User: The target is arsenate reductase from Gammaproteobacteria.
Target sequence: MNITIYHNPGCSKSRKTLELIESRGVRPRIVEYLENPPAPDTLLRLAEMLGVPLAGLLRTSEGDFRESAEPVPMDDGQALSKWLHDHPRVLQRPIVVNEDQARAVVGRPPENVLELLAT
Starting antibody Fv, VH then VL: VH: EVKLVESGGGLVKPGGSLKLSCTASGISFKFYLLSWVRQIPEKRLEWVASINSVGRTEYPDSVKGRFTISRDNVRNILYLQMSSLRSEDTALYYCARGRTLLYWGQGTLVTVSS VL: DIVMTQAAFSNPVTLGTSASISCRSTKSLLSSAGKAYLYWYLQKPGQSPQLLIYQLSNRLSGVPDRFSSSGSGTDFTLRISRVEAEDVGVYYCAQYPQLPYTFGGGTKLEIK
Every structure and binding effect discussed here is inferred by computation, and none has been measured. Residues are numbered sequentially along each chain. Each mutant is built on the reference, meaning the best design so far. The first one is VH L33M/G98L with VL L60R. What do those residues do beforehand, and what happens?

Advisor: VH Leu33, in CDR-H1, makes a backbone hydrogen bond to the target's Glu48. VH Gly98, in CDR-H3, only comes near that same glutamate. VL Leu60, in CDR-L2, packs against the target's Pro53.

The mutant is predicted to be strongly deleterious, so the reference is unchanged. The model no longer places the antibody reliably on the target, which leaves no new contacts to read. One plausible factor is L60R, which puts a charged side chain where a greasy one met a proline, but the edits were not separated.

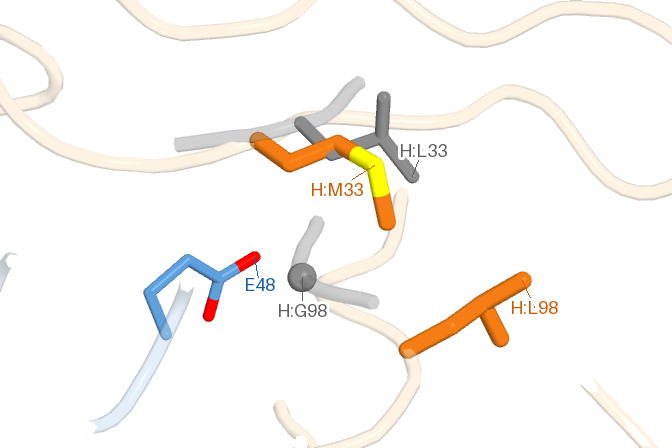
VH L33M/G98L beside the target's Glu48, with old side chains in gray, new ones in orange and target residues in blue. Throughout, dashed lines are the polar contacts of just the one model drawn; the text counts only contacts that most of the models share.

User: Next is VH L33H/R99P with VL S61R. What is at stake at those positions?

Advisor: VH Leu33 has the backbone bond to Glu48 already described. VH Arg99, in CDR-H3, also bonds to Glu48 through its backbone, and its side chain lies over the target's Glu48, Met49 and Gly51. VL Ser61, in CDR-L2, hydrogen-bonds to the target's Asp75.

A large predicted loss follows, and the reference stays. Again there is no dependable placement to inspect. R99P may contribute, since it replaces a long, positively charged side chain next to an acid with a short, rigid ring. The other two edits could matter just as much.

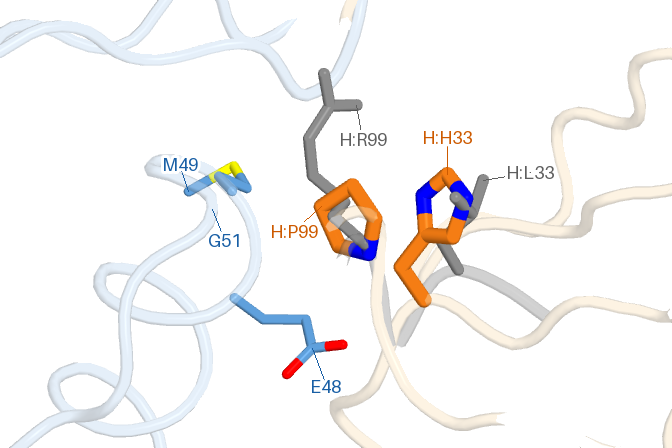
VH R99P/L33H, shown with the target's Glu48, Met49 and Gly51.

User: Now CDR-H2: VH V54Y/R56Q. What do Val54 and Arg56 touch?

Advisor: VH Val54 packs against the target's Ala102, while VH Arg56 only skims Gln101.

This mutant, too, is predicted to be strongly deleterious, and it is not carried forward. The modelled complex is too uncertain to give contacts for Tyr54 or Gln56. Size is a possible reason: tyrosine is much bulkier than valine and may not fit against this stretch of the target. R56Q came along with it, so its own effect is unknown.

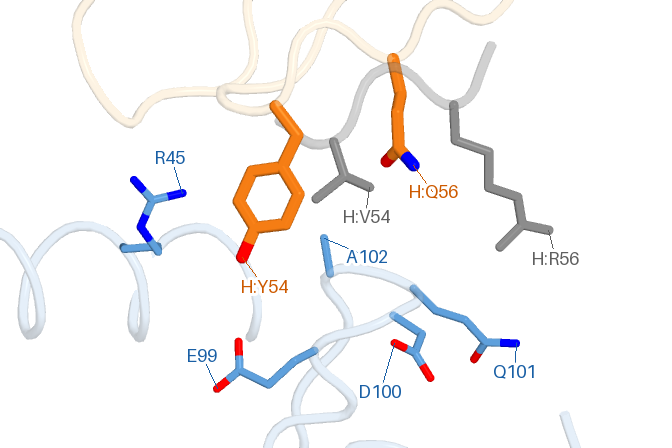
VH V54Y/R56Q, shown with the target's Arg45, Glu99, Asp100, Gln101 and Ala102.

User: The next mutant changes three VH residues, L33T/R99K/T100I. What does Thr100 do before the edit?

Advisor: VH Thr100, in CDR-H3, packs on the target's Gly51 and Val52. Its neighbor Arg99 and the CDR-H1 residue Leu33 have the Glu48 contacts described earlier.

Here the modelled interaction gets much stronger, and the mutant becomes the new reference. Thr33 keeps the backbone bond to Glu48 and adds one from its side chain. Lys99 also keeps its backbone bond to Glu48; its side chain now hydrogen-bonds to the backbone of Met49 and still packs on Gly51. Ile100 stays on Gly51 and Val52 and reaches Pro53 as well. A likely reason is better matching, with a polar side chain facing the acid and a greasy one facing valine and proline. The three edits arrived together, so none can claim the gain alone.

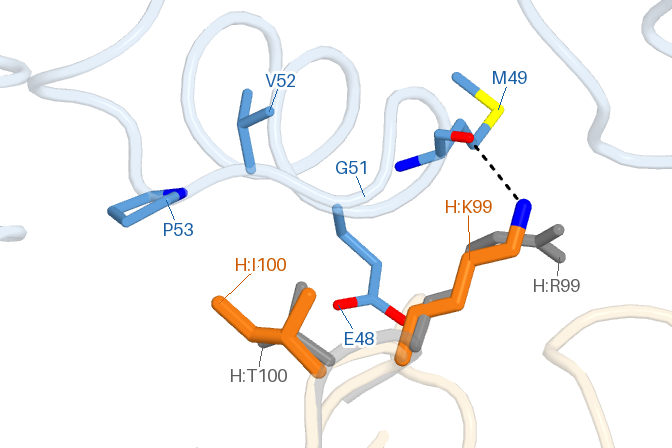
VH R99K/T100I, shown with the target's Glu48, Met49, Gly51, Val52 and Pro53.

User: Starting from that new reference, take VH Y32N with VL L60F. What are the old contacts?

Advisor: VH Tyr32, in CDR-H1, packs on the target's Glu48. VL Leu60 still rests on Pro53.

The prediction is a large loss, and the reference holds. Yet Asn32 packs on Glu48 and even gains a hydrogen bond to it, and Phe60 remains on Pro53. Elsewhere, VH Phe31 loses its contact with the target's Asp41. These contacts do not account for a drop of this size. The useful point is that a new hydrogen bond does not guarantee a better predicted binder.

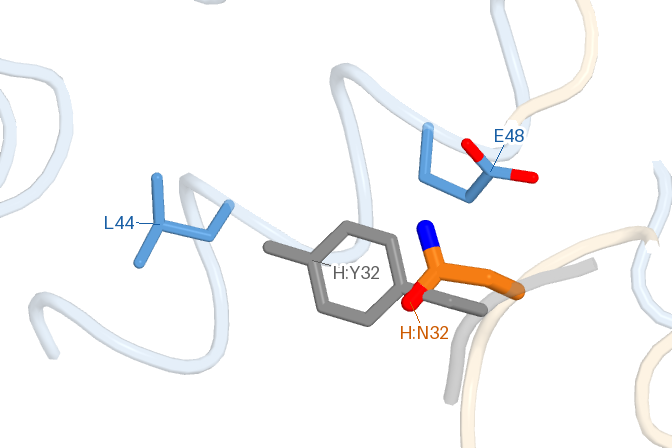
VH Y32N, shown with the target's Leu44 and Glu48.

User: What about VH Y32F/T33V, which alters two adjacent CDR-H1 residues?

Advisor: In the reference, Tyr32 packs on Glu48, and Thr33 bonds to that glutamate through both backbone and side chain.

The mutant is predicted to be deleterious, though less severely than the previous one, and it is dropped. Phe32 still packs on Glu48. Val33 keeps the backbone bond, but its side chain can only pack where threonine's formed a hydrogen bond. Both edits remove a hydroxyl group close to a charged acid, which may explain the loss. Which of the two matters more is not resolved.

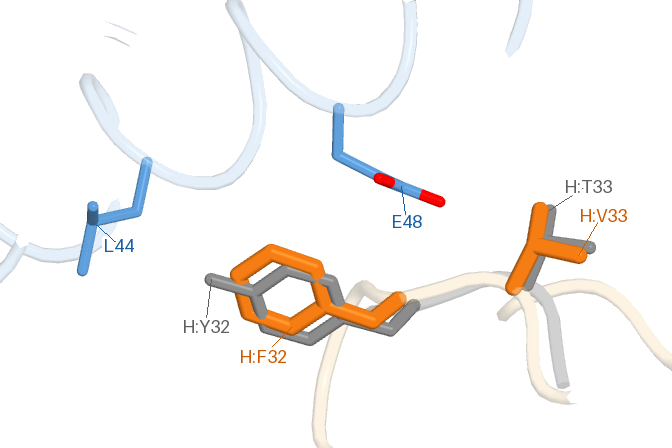
VH Y32F/T33V, shown with the target's Leu44 and Glu48.

User: Next, VH Y32D/I100F. One edit faces Glu48 again; what does the other face?

Advisor: VH Ile100 packs on the target's Gly51, Val52 and Pro53, and Tyr32 packs on Glu48 as before.

The modelled interaction gets much weaker, so neither edit is kept. Phe100 still touches all three of Ile100's partners. Asp32, however, puts a negative charge close to the negatively charged Glu48, and repulsion there is the likelier problem. That remains an inference, because phenylalanine at position 100 was not tried by itself.

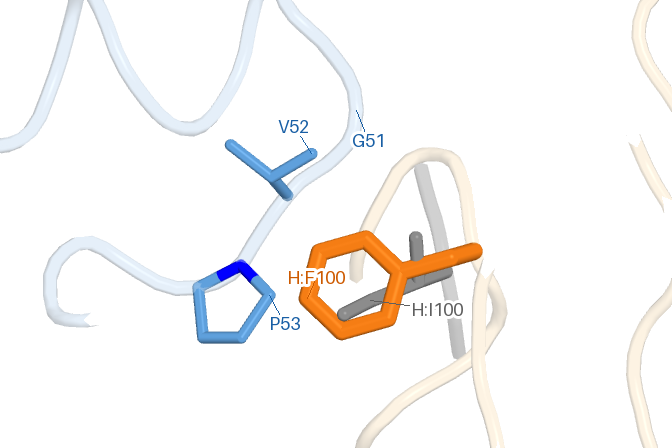
VH I100F, shown with the target's Gly51, Val52 and Pro53.

User: Now VH K99E, paired with VL Y54W. What do these two residues hold on to?

Advisor: VH Lys99 has its backbone bond to Glu48, a side-chain bond to the backbone of Met49, and packing on Gly51. VL Tyr54 is a framework residue, but it takes part in the interface by packing on Pro53.

A large loss is predicted, and the reference remains. The model cannot settle on a position for this mutant. K99E reverses a positive charge near Glu48, so electrostatic repulsion is a reasonable suspect. Whether tryptophan suits position 54 is left open.

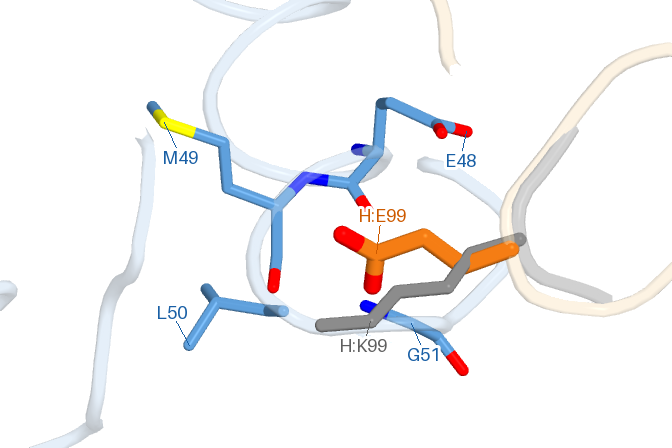
VH K99E, laid onto the earlier design's pose, with the target's Glu48, Met49, Leu50 and Gly51.

User: The following mutant is VH G98K with VL S61P. What does Ser61 contribute in the current reference?

Advisor: In this reference, the VL Ser61 side chain hydrogen-bonds to the backbone of the target's Met74, and the residue packs on Met74 and Asp75. VH Gly98 has only a faint contact with Glu48.

The pair is predicted to be strongly deleterious and is left behind, with no trustworthy binding arrangement. Proline's side chain cannot form the hydrogen bond that serine's does, which may be part of the cause. Lysine at position 98 would bring a positive charge toward an acid, but this mutant gives no sign of a benefit from it.

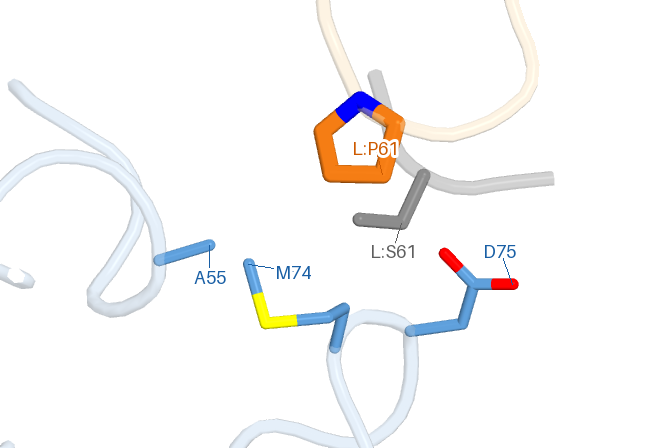
VL S61P, shown with the target's Ala55, Met74 and Asp75.

User: Then VH G98E with VL Y39L/Y54H. What does Tyr39 do?

Advisor: VL Tyr39, in CDR-L1, makes only slight contact with the target's Gly51. VL Tyr54 packs on Pro53, and VH Gly98 sits near Glu48.

This is another large predicted loss, and the reference does not change. No reliable set of contacts comes out of the model. G98E would add a negative charge near an acid, which is unfavorable on simple grounds. The two tyrosine replacements may also cost something, and the mutant cannot divide the blame.

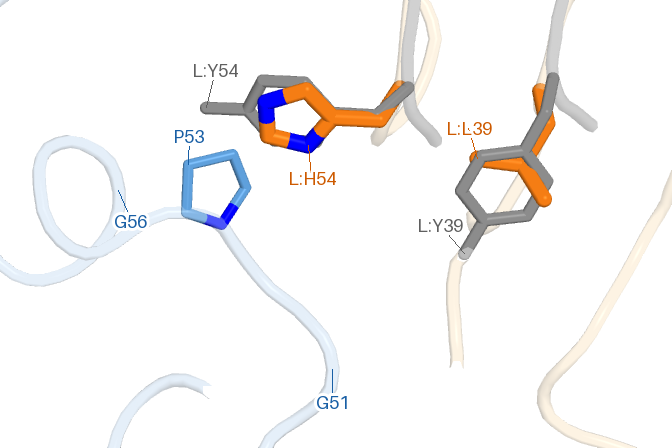
VL Y54H/Y39L, shown with the target's Gly51, Pro53 and Gly56.

User: Consider VH Y32H with VL Q55Y. Which contacts are in play?

Advisor: VH Tyr32 packs on Glu48. VL Gln55, in CDR-L2, lightly brushes the target's Gly51 and Val52.

The mutant is predicted to be strongly deleterious, so it goes no further. The antibody's placement is again too doubtful to show what His32 or Tyr55 would do. Nothing here identifies the cause, and it is safer to say so than to blame either edit.

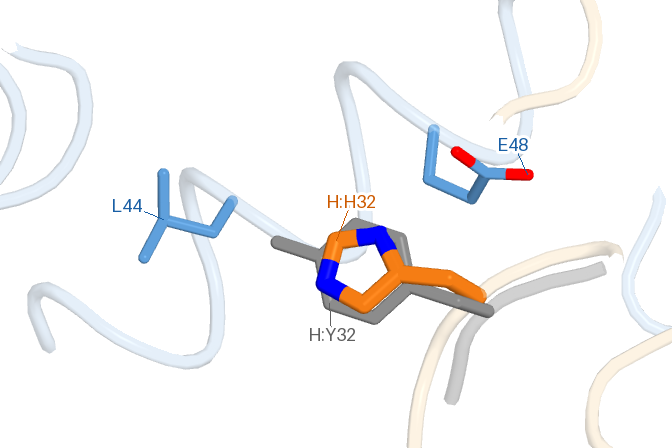
VH Y32H, shown with the target's Leu44 and Glu48.

User: The same histidine comes back in VH Y32H/T33R/S53A. What do the other two positions do beforehand?

Advisor: VH Thr33 bonds to Glu48 through backbone and side chain. VH Ser53, in CDR-H2, is only marginally in contact with the target's Ala102.

The modelled interaction gets weaker, clearly but not drastically, and the reference stays. This time there are contacts to read. His32 packs on Glu48 and hydrogen-bonds to it. Arg33 retains the backbone bond, but its side chain does not replace the hydrogen bond threonine made. Ala53 has no lasting contact with the target. Arginine's charge looks suitable beside an acid, but its length may be hard to accommodate there.

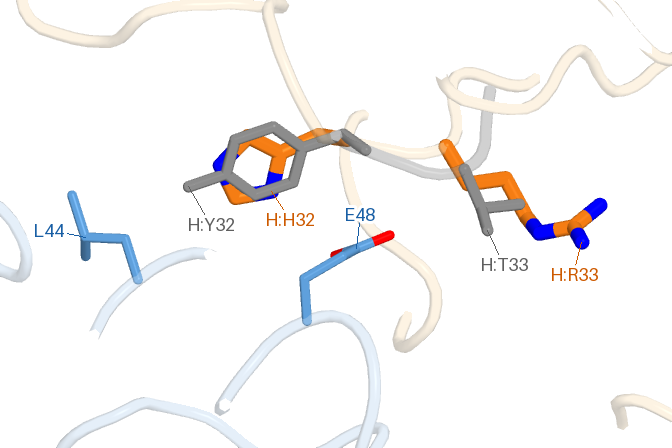
VH Y32H/T33R, shown with the target's Leu44 and Glu48.

User: Next comes VH V54L/I100D. What is the starting point for each?

Advisor: VH Val54 now packs on both Gln101 and Ala102 of the target, and VH Ile100 covers Gly51, Val52 and Pro53.

A plain predicted loss results, and both edits are discarded. Leu54 keeps Val54's two partners. Asp100 keeps only Gly51, losing Val52 and Pro53. On the light chain, Gln55 gains packing on Val52, while Ser61 loses its hydrogen bond to the Met74 backbone. The likely weak point is Asp100, a charged side chain in a place where the target offers mostly greasy surface.

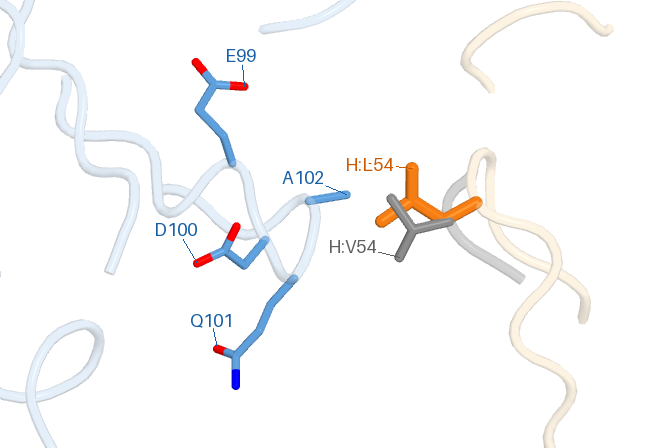
VH V54L, shown with the target's Glu99, Asp100, Gln101 and Ala102.

User: What about VH F31A with VL Y54N/S61M?

Advisor: VH Phe31, in CDR-H1, packs on the target's Asp41 and Arg45. VL Tyr54 rests on Pro53, and VL Ser61 bonds to the Met74 backbone while packing on Met74 and Asp75.

The prediction is strongly deleterious, and the reference is retained. The model gives no firm position for the mutant. F31A and Y54N each exchange a large aromatic ring for a small side chain, so lost contact area is a fair guess. With three contact positions changed together, the guess cannot be narrowed.

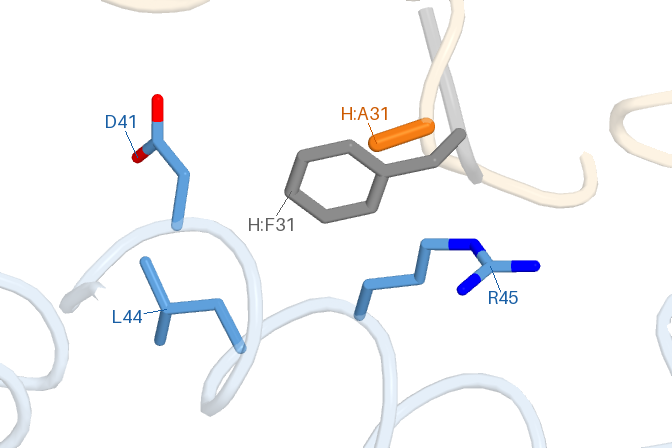
VH F31A, laid onto the earlier design's pose, with the target's Asp41, Leu44 and Arg45.

User: Now VH V54A/G98L with VL S61K. Lysine would sit near Asp75, wouldn't it?

Advisor: It would, since VL Ser61 packs on Asp75 and Met74 and bonds to the latter's backbone. VH Val54 packs on Gln101 and Ala102, and VH Gly98 lies near Glu48.

Even so, a large loss is predicted, and none of the edits is adopted. There is no settled complex in which to look for a Lys61–Asp75 attraction. V54A trims a side chain that was packing on the target, which could weaken that patch. Leucine at position 98 is an equally open suspect.

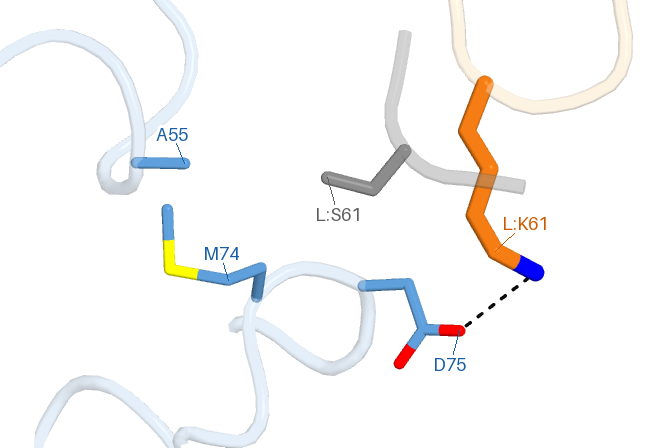
VL S61K, shown with the target's Ala55, Met74 and Asp75.

User: The next mutant is VH T33N with VL Y39N/S61D. What could change?

Advisor: VH Thr33 bonds to Glu48 through backbone and side chain, VL Tyr39 slightly touches Gly51, and VL Ser61 has its contacts with Met74 and Asp75.

The modelled interaction becomes much weaker, and the reference is kept. No contacts can be read with confidence. S61D would place one acid beside another, Asp75, so like-charge repulsion may contribute. Asparagine at position 33 is polar, as threonine is, but its separate effect cannot be seen here.

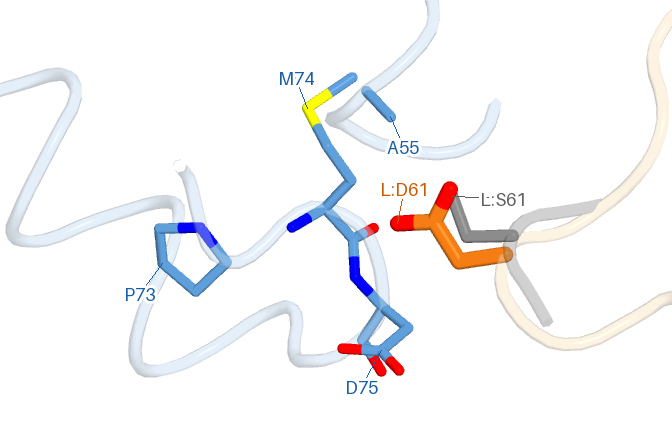
VL S61D, laid onto the earlier design's pose, with the target's Ala55, Pro73, Met74 and Asp75.

User: Now two CDR-L1 edits, VL L29V/S32A. Do these residues touch the target at all?

Advisor: Hardly. VL Leu29 has no lasting contact with it, and VL Ser32 only grazes the target's Asn112 in the reference.

The mutant is predicted to be beneficial, a plain gain, and becomes the new reference. Neither Val29 nor Ala32 makes a steady contact, and VH Phe31 loses its packing on Asp41. The contacts therefore do not explain the improvement. An indirect effect within the antibody is possible, but nothing here demonstrates one.

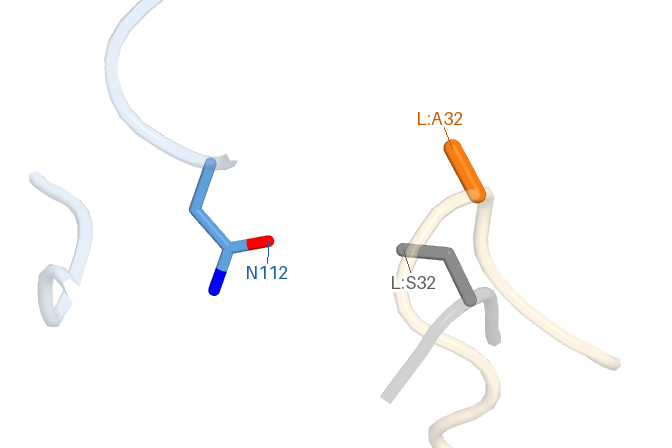
VL S32A, shown with the target's Asn112.

User: Which design is best overall, and what does this target want from a binder?

Advisor: The last mutant is the overall best, and its modelled interaction is much stronger than the starting design's. It carries VH L33T/R99K/T100I and VL L29V/S32A.
Final antibody Fv, VH then VL: VH: EVKLVESGGGLVKPGGSLKLSCTASGISFKFYTLSWVRQIPEKRLEWVASINSVGRTEYPDSVKGRFTISRDNVRNILYLQMSSLRSEDTALYYCARGKILLYWGQGTLVTVSS VL: DIVMTQAAFSNPVTLGTSASISCRSTKSVLSAAGKAYLYWYLQKPGQSPQLLIYQLSNRLSGVPDRFSSSGSGTDFTLRISRVEAEDVGVYYCAQYPQLPYTFGGGTKLEIK

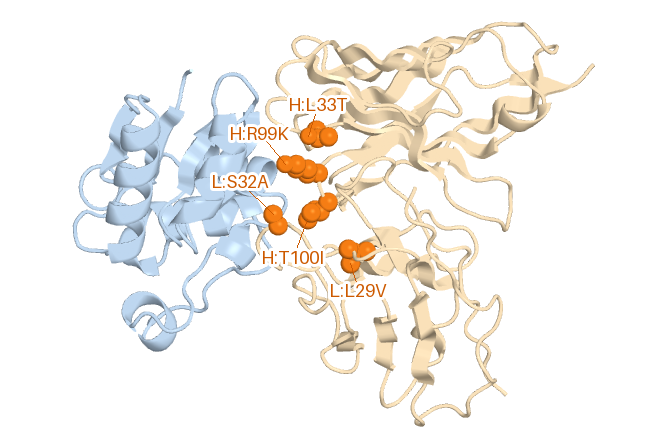
The whole final complex, with the target in pale blue, the antibody in pale orange, and side chains that differ from the start as orange spheres.

The predictions favor a heavy chain centered on the target's Glu48. VH Tyr32 packs there, and every replacement tried, whether Asn, Phe, Asp or His, came with a loss, always alongside another edit. Keep the tyrosine, and above all avoid a negative charge. At VH position 33, a small polar threonine is favored. Its backbone bond to Glu48 is the dependable part, because the side-chain bond is not among the final design's contacts.

VH position 99 favors lysine, which bonds to the Met49 backbone; proline and glutamate both appeared in losing mutants. VH position 100 favors greasy isoleucine against Gly51 and Val52, and a charged aspartate looks unsuitable. VH Gly98 is best left alone, since Leu, Lys and Glu all appeared in strongly losing mutants, though never by themselves.

At the edges, VH Phe31 packs on Arg45, and VH Val54 on Gln101 and Ala102. Keep the aromatic ring at the first and a mid-sized greasy side chain at the second. VH Asn52 also hydrogen-bonds to the Gln101 backbone, but it was never varied.

On the light chain, Tyr54 and Leu60 pack around Pro53, so aromatic and greasy side chains fit there. Ser61 bonds to the Met74 backbone and packs on Asp75; larger, charged or proline replacements all came with large losses, but in mixed company. The CDR-L1 gain is a reminder that edits with little target contact can still matter, for reasons the contacts do not show.